User: The target is a core-binding (CB) domain-containing protein from Pseudomonadota, and the binder is a nanobody. How does the starting design sit?

Target: MPESTQLDGTTAPRLLDVLRETLRVRHYSLRTEQQYVNWVRRFLRFHHHRHPREMGAAEVGSFLTHLAVEGQVSASTQNQALSALLLLYRDVLMLNLPG

Starting nanobody: DVQLQASGGGSVQAGGSLRLSCVASQNILRINVMGWYRQVPGSQRERVALIDRDSTNYAGSVEGRFTISRDNAKNSIYLQMNNLKPEDSAVYYCRALPGDGYWGQGTQVTVSS

The predicted pose of the binder on its target:
Amino acid sequence: MPESTQLDGTTAPRLLDVLRETLRVRHYSLRTEQQYVNWVRRFLRFHHHRHPREMGAAEVGSFLTHLAVEGQVSASTQNQALSALLLLYRDVLMLNLPG
Amino acid sequence: DVQLQASGGGSVQAGGSLRLSCVASQNILRINVMGWYRQVPGSQRERVALIDRDSTNYAGSVEGRFTISRDNAKNSIYLQMNNLKPEDSAVYYCRALPGDGYWGQGTQVTVSS
């Protein structure tokens, strides 16, 4: 039987650690690093800790729609969330988001 | 899976130099970020140096003395350590950072006064 692909308590912390190191090598500020980590954490929580490799553009879109409609966050805040998620997929997971 | 093999550690007097090597089992062009970390017994591993395709980052304590580099043809990264100090003594680890991250086995560096 295949192994579960849902995030567990040890996989999520490792993923966020890799995100932090990626931001560090690219000289992002500590404040930006914390914001990106928080956005990724919220995205994972919104989708019930599904593994990001099992998610894609639809799940990113649903999260951003949730922020805009229910969270009433500004366009600039939505763009920051999108930037964090794009970095997660492109640079940490080395996947492209279609669309 | 990425398997990493680190080498080049040893003993040296303060002011000396060492060069660490880390060879990856697969093409490092597919690995976005790699780096070196170190650990003294009883402490957490600390970042020493990171490299991706375009950027490097160093811990403040080693900046100006250590240089990280990569050789894509040899699937390797290196850490050139100059002007070594006793506080640089540690086990040094290399790491590849896509996904969950992968670690090599450590190599001991010992700098005597």
């Amino acid at each position: 039987m295949p192994e579960s692909t849902q995030l567990d308590g040890t996989t999520a912390p490792r993923l966020l650690d890799v995100l932090r190191e990626t931001l560090r090598v690219r000289h992002y500020s500590l404040r930006t690093e914390q914001q990106y980590v928080n956005w990724v954490r919220r995205f994972l929580r919104f989708h019930h800790h599904r593994h990001p490799r099992e998610m894609g553009a639809a799940e990113v879109g649903s999260f951003l729609t949730h922020l805009a409609v229910e969270g009433q966050v500004s366009a600039s805040t939505q763009n920051q969330a999108l930037s964090a998620l794009l970095l997660l997929y492109r640079d940490v997971l080395m996947l492209n988001l279609p669309g | 899976d990425v398997q990493l093999q680190a080498s080049g550690g040893g003993s040296v007097q303060a002011g000396g130099s060492l060069r660490l090597s880390c060879v990856a089992s697969q093409n490092i062009l597919r690995i976005n970020v790699m780096g070196w970390y170190r650990q003294v017994p009883g402490s957490q591993r600390e970042r020493v140096a990171l490299i991706d395709r375009d950027s490097t980052n160093y811990a403040g304590s080693v900046e100006g003395r250590f240089t990280i580099s990569r050789d894509n043809a040899k699937n390797s990264i290196y850490l050139q350590m100059n002007n070594l100090k006793p506080e640089d003594s540690a086990v040094y680890y290399c790491r590849a950072l896509p996904g969950d991250g992968y670690w090599g086995q450590g190599t001991q560096v010992t700098v005597s006064s």

Expert: All structures and binding changes here are computational predictions, not observations. Numbering is sequential along each chain, not antibody-style.

The nanobody lies against a target helix, with CDR2 around Arg24 to His27 and CDR3 reaching Arg14, Asp17 and Val18. CDR1 and CDR3 also meet the target's Asp91 to Met94. Three salt bridges join binder to target: Arg47 to Glu21, Asp52 to Arg26, and Arg95 to Asp17. This design is the reference until a variant improves on it.

User: What do N32D and L50A do together?

Expert: Binder Asn32 hydrogen-bonds to the target's Asp91 backbone and touches Met94, while Leu50 rests on target Glu21 and Val25. Predicted binding is weaker, with no reliable pose. An acid near Asp91 or lost leucine packing could be responsible.

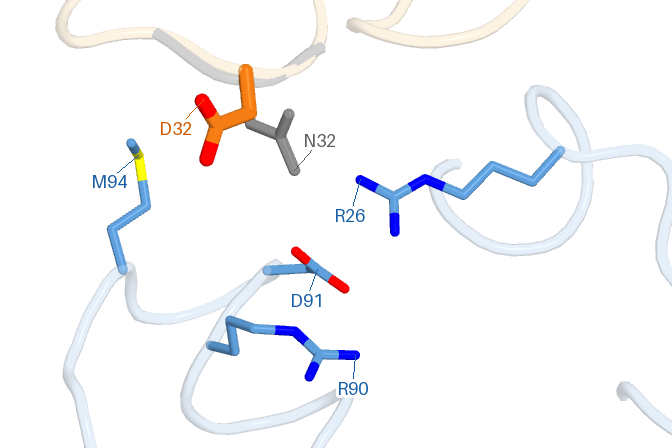
N32D near Asp91 and Met94, overlaid on the reference pose, with the old side chain gray, the new orange and target residues blue. Here and below, any dashes link polar atoms that lie close in one sampled model; only those that persist from model to model count as bonds in the text.

User: And D52T with G99W?

Expert: Asp52 touches target Val25 and pairs with Arg26, and Gly99 makes a backbone hydrogen bond to target Val92. The model predicts weaker binding and cannot place the nanobody confidently. Threonine cannot form the salt bridge, though tryptophan's bulk may also matter.

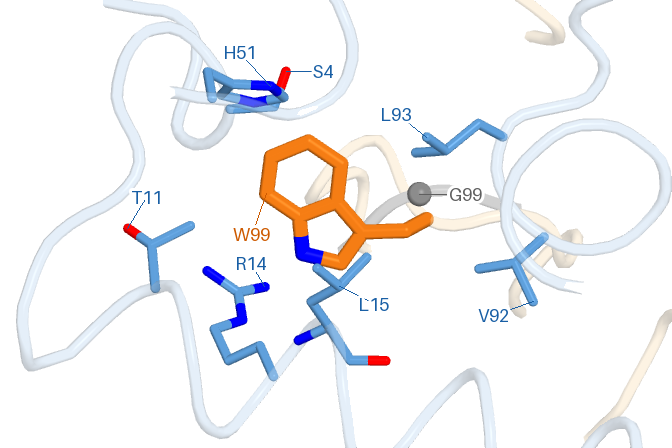
G99W with target Leu15, Val92 and Leu93.

User: What about R95G and L97I?

Expert: Arg95 pairs with target Asp17, and Leu97 lies against Val18 and Glu21. Binding is predicted to be weaker, and the pose is uncertain. Glycine gives up the charge pair, while isoleucine branches closer to the backbone and may fit differently.

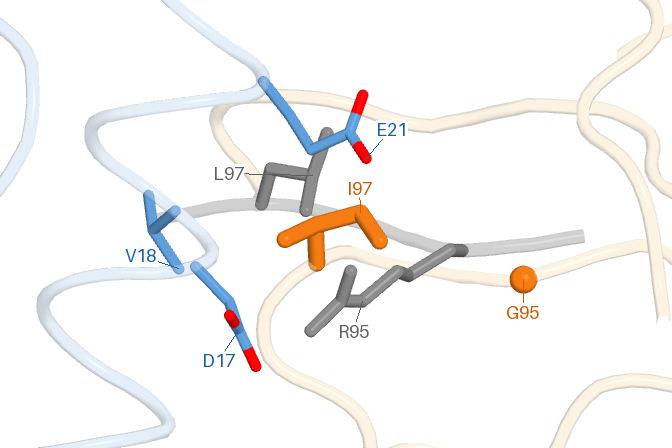
R95G and L97I with target Asp17, Val18 and Glu21.

User: How do N57Y and D100E fare?

Expert: Asn57 hydrogen-bonds to the target's Arg24 backbone and touches Val25 and His27; Asp100 touches target Arg14. Predicted binding is stronger, making this the reference.

Tyr57 lies against all three of its predecessor's partners. Glu100 forms a salt bridge with Arg14 and reaches target Thr11 and Leu15. Binder Leu50 gains contact with Arg24, while Pro98 loses its packing on Met94. A broad ring and a longer acid may both help.

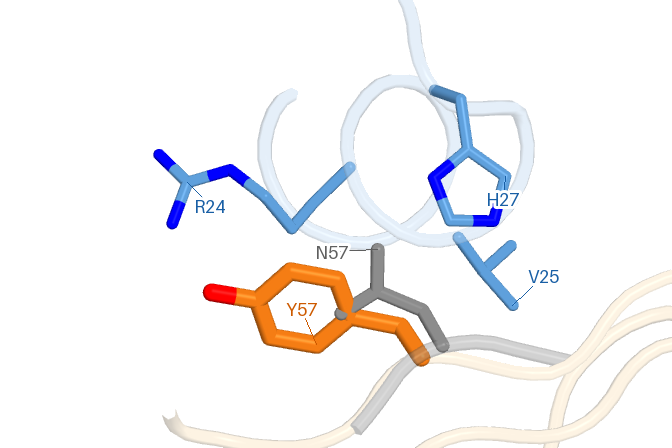
N57Y with target Arg24, Val25 and His27.

User: What happens with S55G and E100Y?

Expert: Ser55 rests on target Val25, and Glu100 has those contacts with Thr11, Arg14 and Leu15. The prediction is much weaker binding, without a dependable pose. Both a small contact and a charge pair are removed, so either could matter.

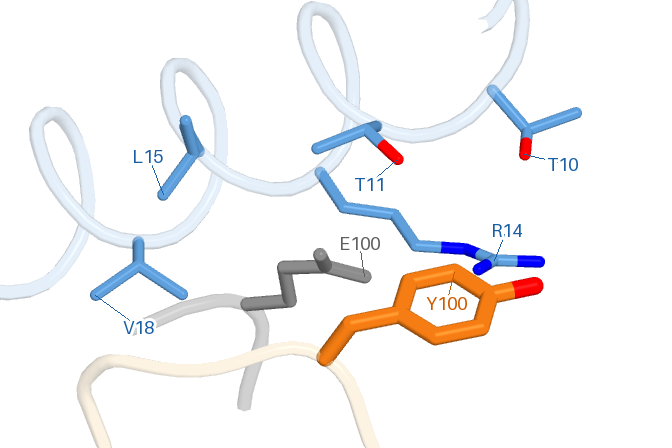
E100Y overlaid on the reference pose near target Thr11, Arg14 and Leu15.

User: Suppose E100Y comes with G99F instead?

Expert: Gly99 bonds to the target's Val92 backbone, and Glu100 pairs with Arg14. Predicted binding is weaker. The nanobody shifts, leaving Phe99 without a steady contact and Tyr100 with a backbone hydrogen bond to Arg14. Binder Pro98 meets Val18, but Val33 leaves Val25. Losing the acid may loosen the loop's hold.

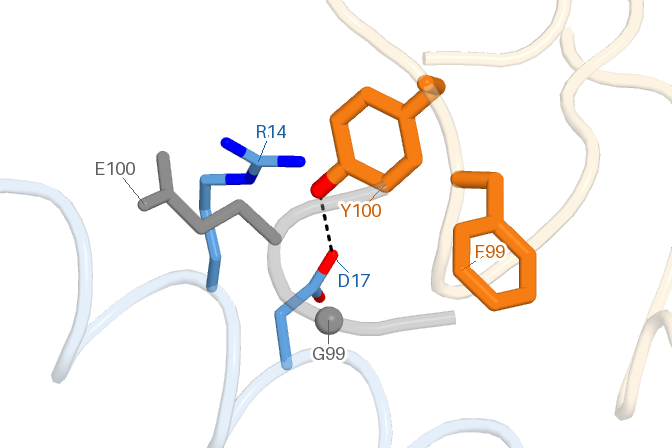
E100Y and G99F near target Arg14 and Asp17, with the old binder overlaid on the new pose.

User: And S55G with G99F?

Expert: These replace the serine on target Val25 and the glycine bonded to Val92. Binding comes out much weaker in the prediction. No credible pose emerges, so contacts cannot show which change is responsible.

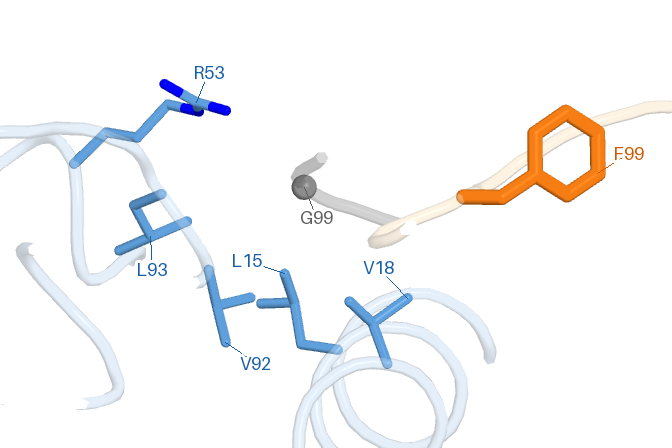
G99F overlaid on the reference pose near target Arg53, Val92 and Leu93.

User: What does Y57I do alone?

Expert: Tyr57 covers target Arg24, Val25 and His27. Without it, predicted binding is much weaker and the placement unreliable. Hydrophobicity alone is evidently insufficient; branched isoleucine probably cannot substitute for a flat, polar-tipped side chain.

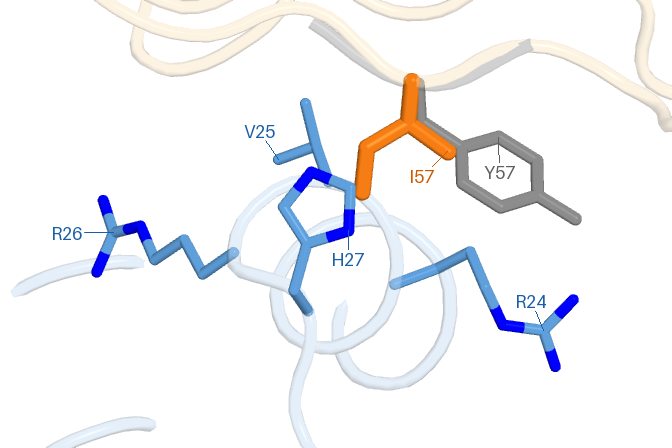
Y57I overlaid on the reference pose beside target Arg24, Val25 and His27.

User: How about L50I and L97I?

Expert: Leu50 touches target Glu21, Arg24 and Val25, and Leu97 touches Val18 and Glu21. The pair gives much weaker predicted binding and no trustworthy pose. Since side-chain size is unchanged, shape probably matters at one or both positions.

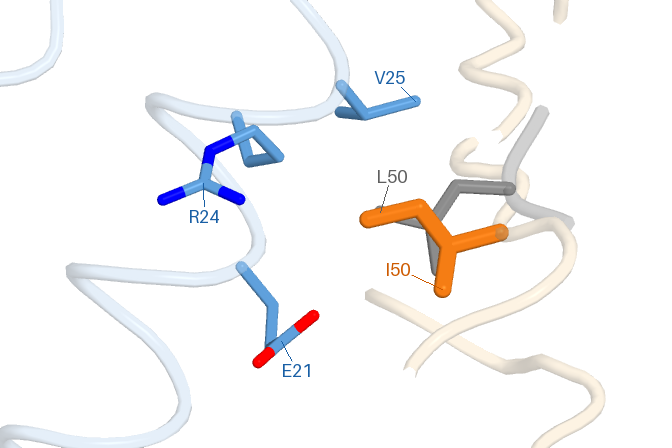
L50I with target Glu21, Arg24 and Val25.

User: What about S55G by itself?

Expert: Ser55 touches only target Val25. Predicted binding is much weaker, with no settled pose, so this change could alone account for both earlier losses involving it. Glycine removes the contact and may make CDR2 too flexible.

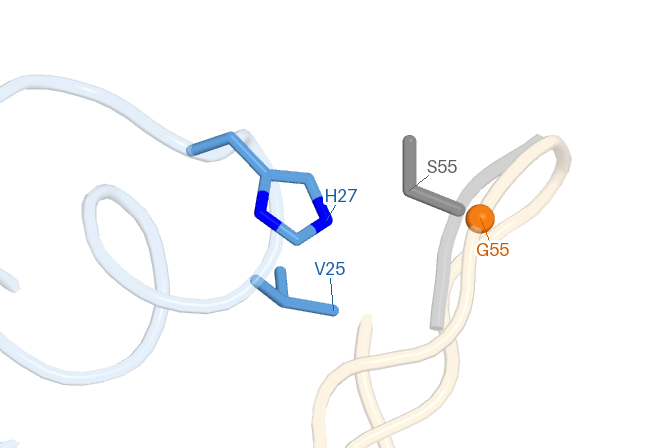
S55G overlaid on the reference pose near target Val25 and His27.

User: And Y57N with E100G?

Expert: Tyr57 spans target Arg24, Val25 and His27, while Glu100 meets Thr11, Arg14 and Leu15. The model expects weaker binding. Asn57 keeps those three partners and bonds to the Arg24 backbone, but Gly100 only grazes Arg14 and Val18. Binder Gly99 loses its Val92 bond, and Asn32 gains one to the Asp91 backbone. The missing glutamate is a plausible cause, though it is not isolated.

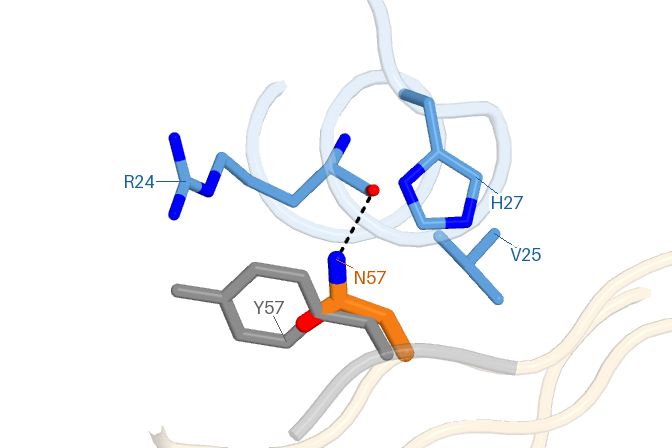
Y57N with target Arg24, Val25 and His27.

User: What do S55N and G101A bring?

Expert: Ser55 sits on target Val25, and Gly101 just brushes Val18. Predicted binding is essentially unchanged, so the reference stays. Asn55 touches Val25 and Arg26, while Ala101 has no lasting contact. Binder Gly99 loses its Val92 bond and Glu100 leaves Thr11, so gains and losses may cancel.

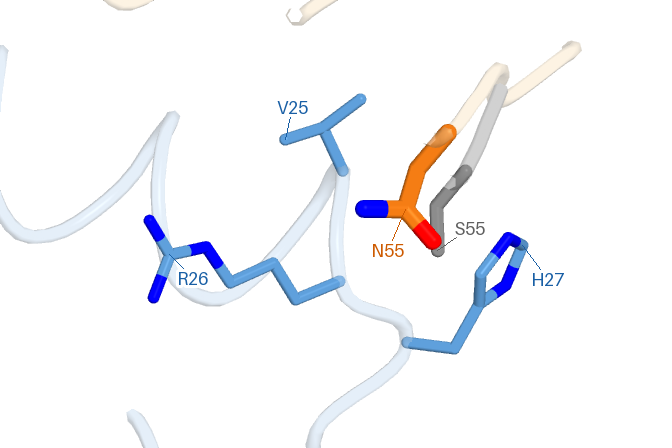
S55N with target Val25, Arg26 and His27.

User: What does V33Q do?

Expert: Val33 nestles against target Thr22 and Val25. With glutamine, predicted binding is weaker. Gln33 hydrogen-bonds to Thr22 and still touches Val25; binder Pro98 regains Met94, but Leu50 loses Arg24. The longer side chain may fit poorly despite its new bond.

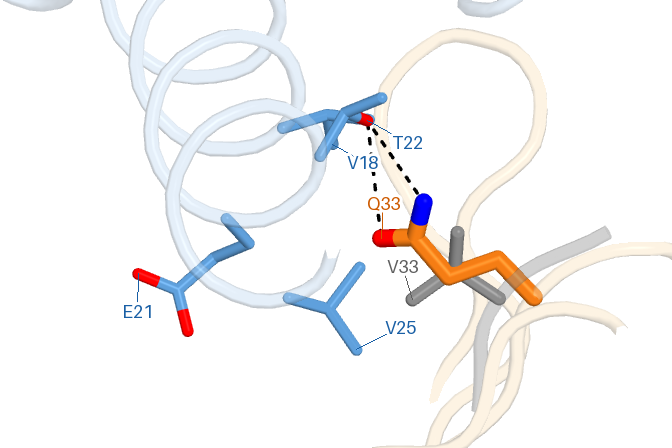
V33Q with target Thr22 and Val25.

User: And I51V?

Expert: Binder Ile51 makes only marginal contact with target Val25. Binding is predicted to be weaker. Val51 makes the same faint contact, so the interface does not explain the loss.

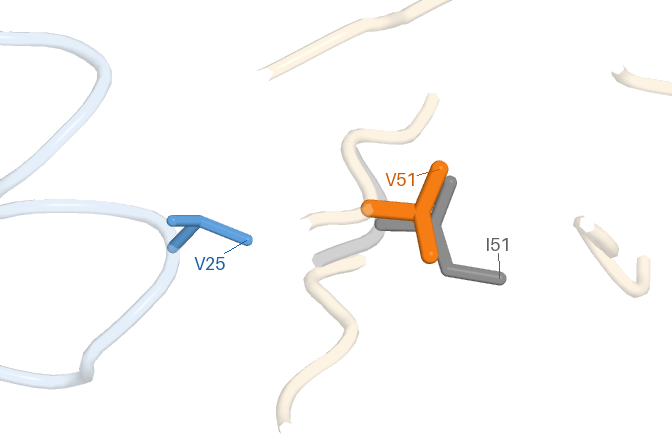
I51V beside target Val25.

User: How do P98I and G99F fare together?

Expert: Pro98 skims target Val92 and Met94, and Gly99 bonds to the Val92 backbone. Predicted binding is stronger, and this becomes the reference.

Ile98 rests on Met94, and Phe99 lies against target Arg53 and Leu93 while keeping the backbone bond. Binder Glu100 gives up its Arg14 salt bridge. Added nonpolar contact probably helps. Replacing proline may let the phenylalanine settle, but neither change is tested alone.

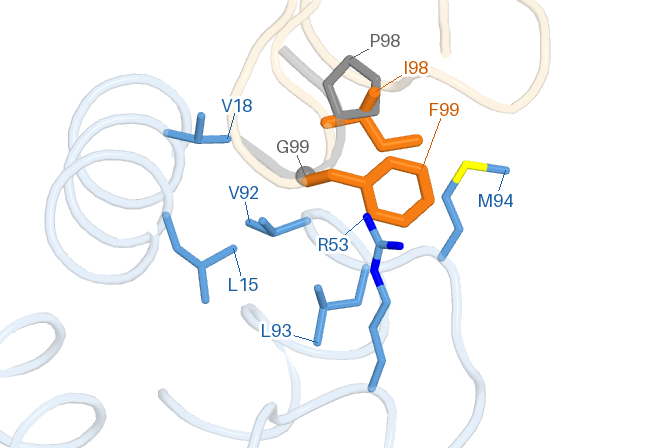
P98I and G99F with target Arg53, Val92, Leu93 and Met94.

User: What does S55G do in this reference?

Expert: Ser55 still rests on target Val25. Predicted binding is again much weaker, with no convincing pose. The new CDR3 contacts apparently cannot compensate for glycine here.

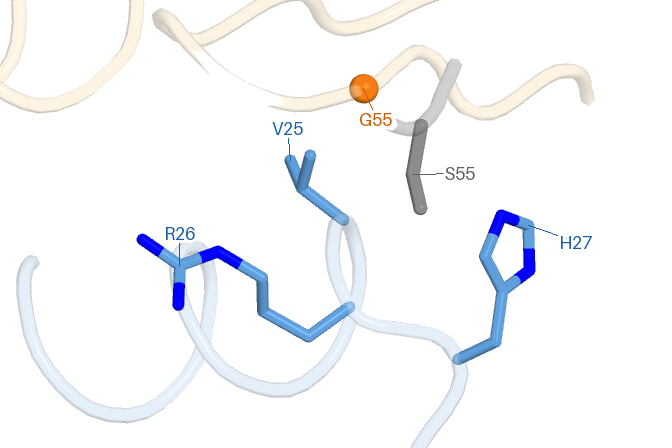
S55G with target Val25, Arg26 and His27.

User: What about V33L with E100R?

Expert: Val33 touches target Thr22 and Val25; Glu100 touches Thr11 and Arg14 and now pairs with Arg53. Much weaker binding is predicted.

The pose moves, with Leu33 touching Glu21, Thr22 and Val25, and Arg100 holding nothing steadily. Binder Asn32 trades its Asp91 bond for contact with Met94, Ile98 leaves Met94, and Phe99 loses its Val92 bond. Repulsion from the target's arginines is plausible, as is crowding by leucine.

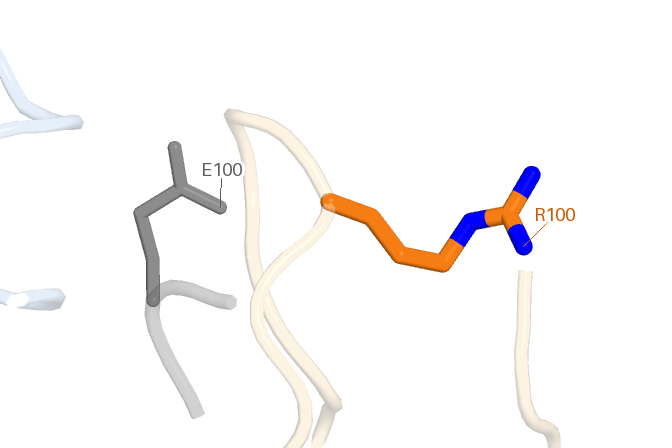
E100R, with the old binder overlaid on the new pose and no target residue close enough to draw.

User: And V33T?

Expert: Val33 lies against target Thr22 and Val25. Predicted binding is stronger, so the change is kept. Thr33 touches only Val25, and binder Asn32 now leans on Asp91 instead of hydrogen-bonding to it. These contacts do not explain the gain, though threonine preserves valine's compact, branched shape, unlike glutamine or leucine.

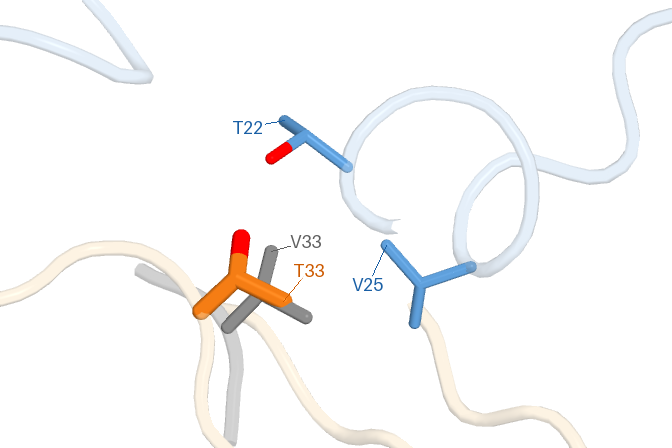
V33T with target Thr22 and Val25.

User: Which design is best overall, and what does this target want?

Expert: The best carries V33T, N57Y, P98I, G99F and D100E. Its predicted binding is much stronger than the starting design's, with moderate confidence in the interface.

Final nanobody: DVQLQASGGGSVQAGGSLRLSCVASQNILRINTMGWYRQVPGSQRERVALIDRDSTYYAGSVEGRFTISRDNAKNSIYLQMNNLKPEDSAVYYCRALIFEGYWGQGTQVTVSS

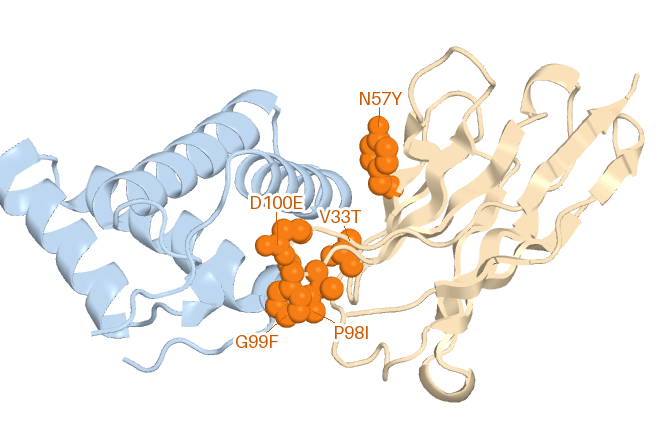
The final complex, with the target pale blue, the binder pale orange and changed side chains as orange spheres.

The predictions favor close packing around target Val25, using compact Thr33, Leu50, a small polar residue at 55 and Tyr57. Binder Leu97 covers Val18 and Glu21, while Ile98 and Phe99 together add nonpolar contact with Met94, Leu93 and Arg53.

They also favor glutamate at 100, which ends up touching target Thr11 and Arg14 and hydrogen-bonding to His51. The binder-to-target salt bridges Arg47–Glu21, Asp52–Arg26 and Arg95–Asp17 persist, as does Tyr37's hydrogen bond to Glu21, though none is tested alone.

The clearest changes to avoid are glycine at 55 and isoleucine at 57, followed by glutamine at 33 and valine at 51. Replacing Leu50, Leu97 or Glu100 also accompanies weaker predicted binding, but only in paired changes, so those warnings are less certain.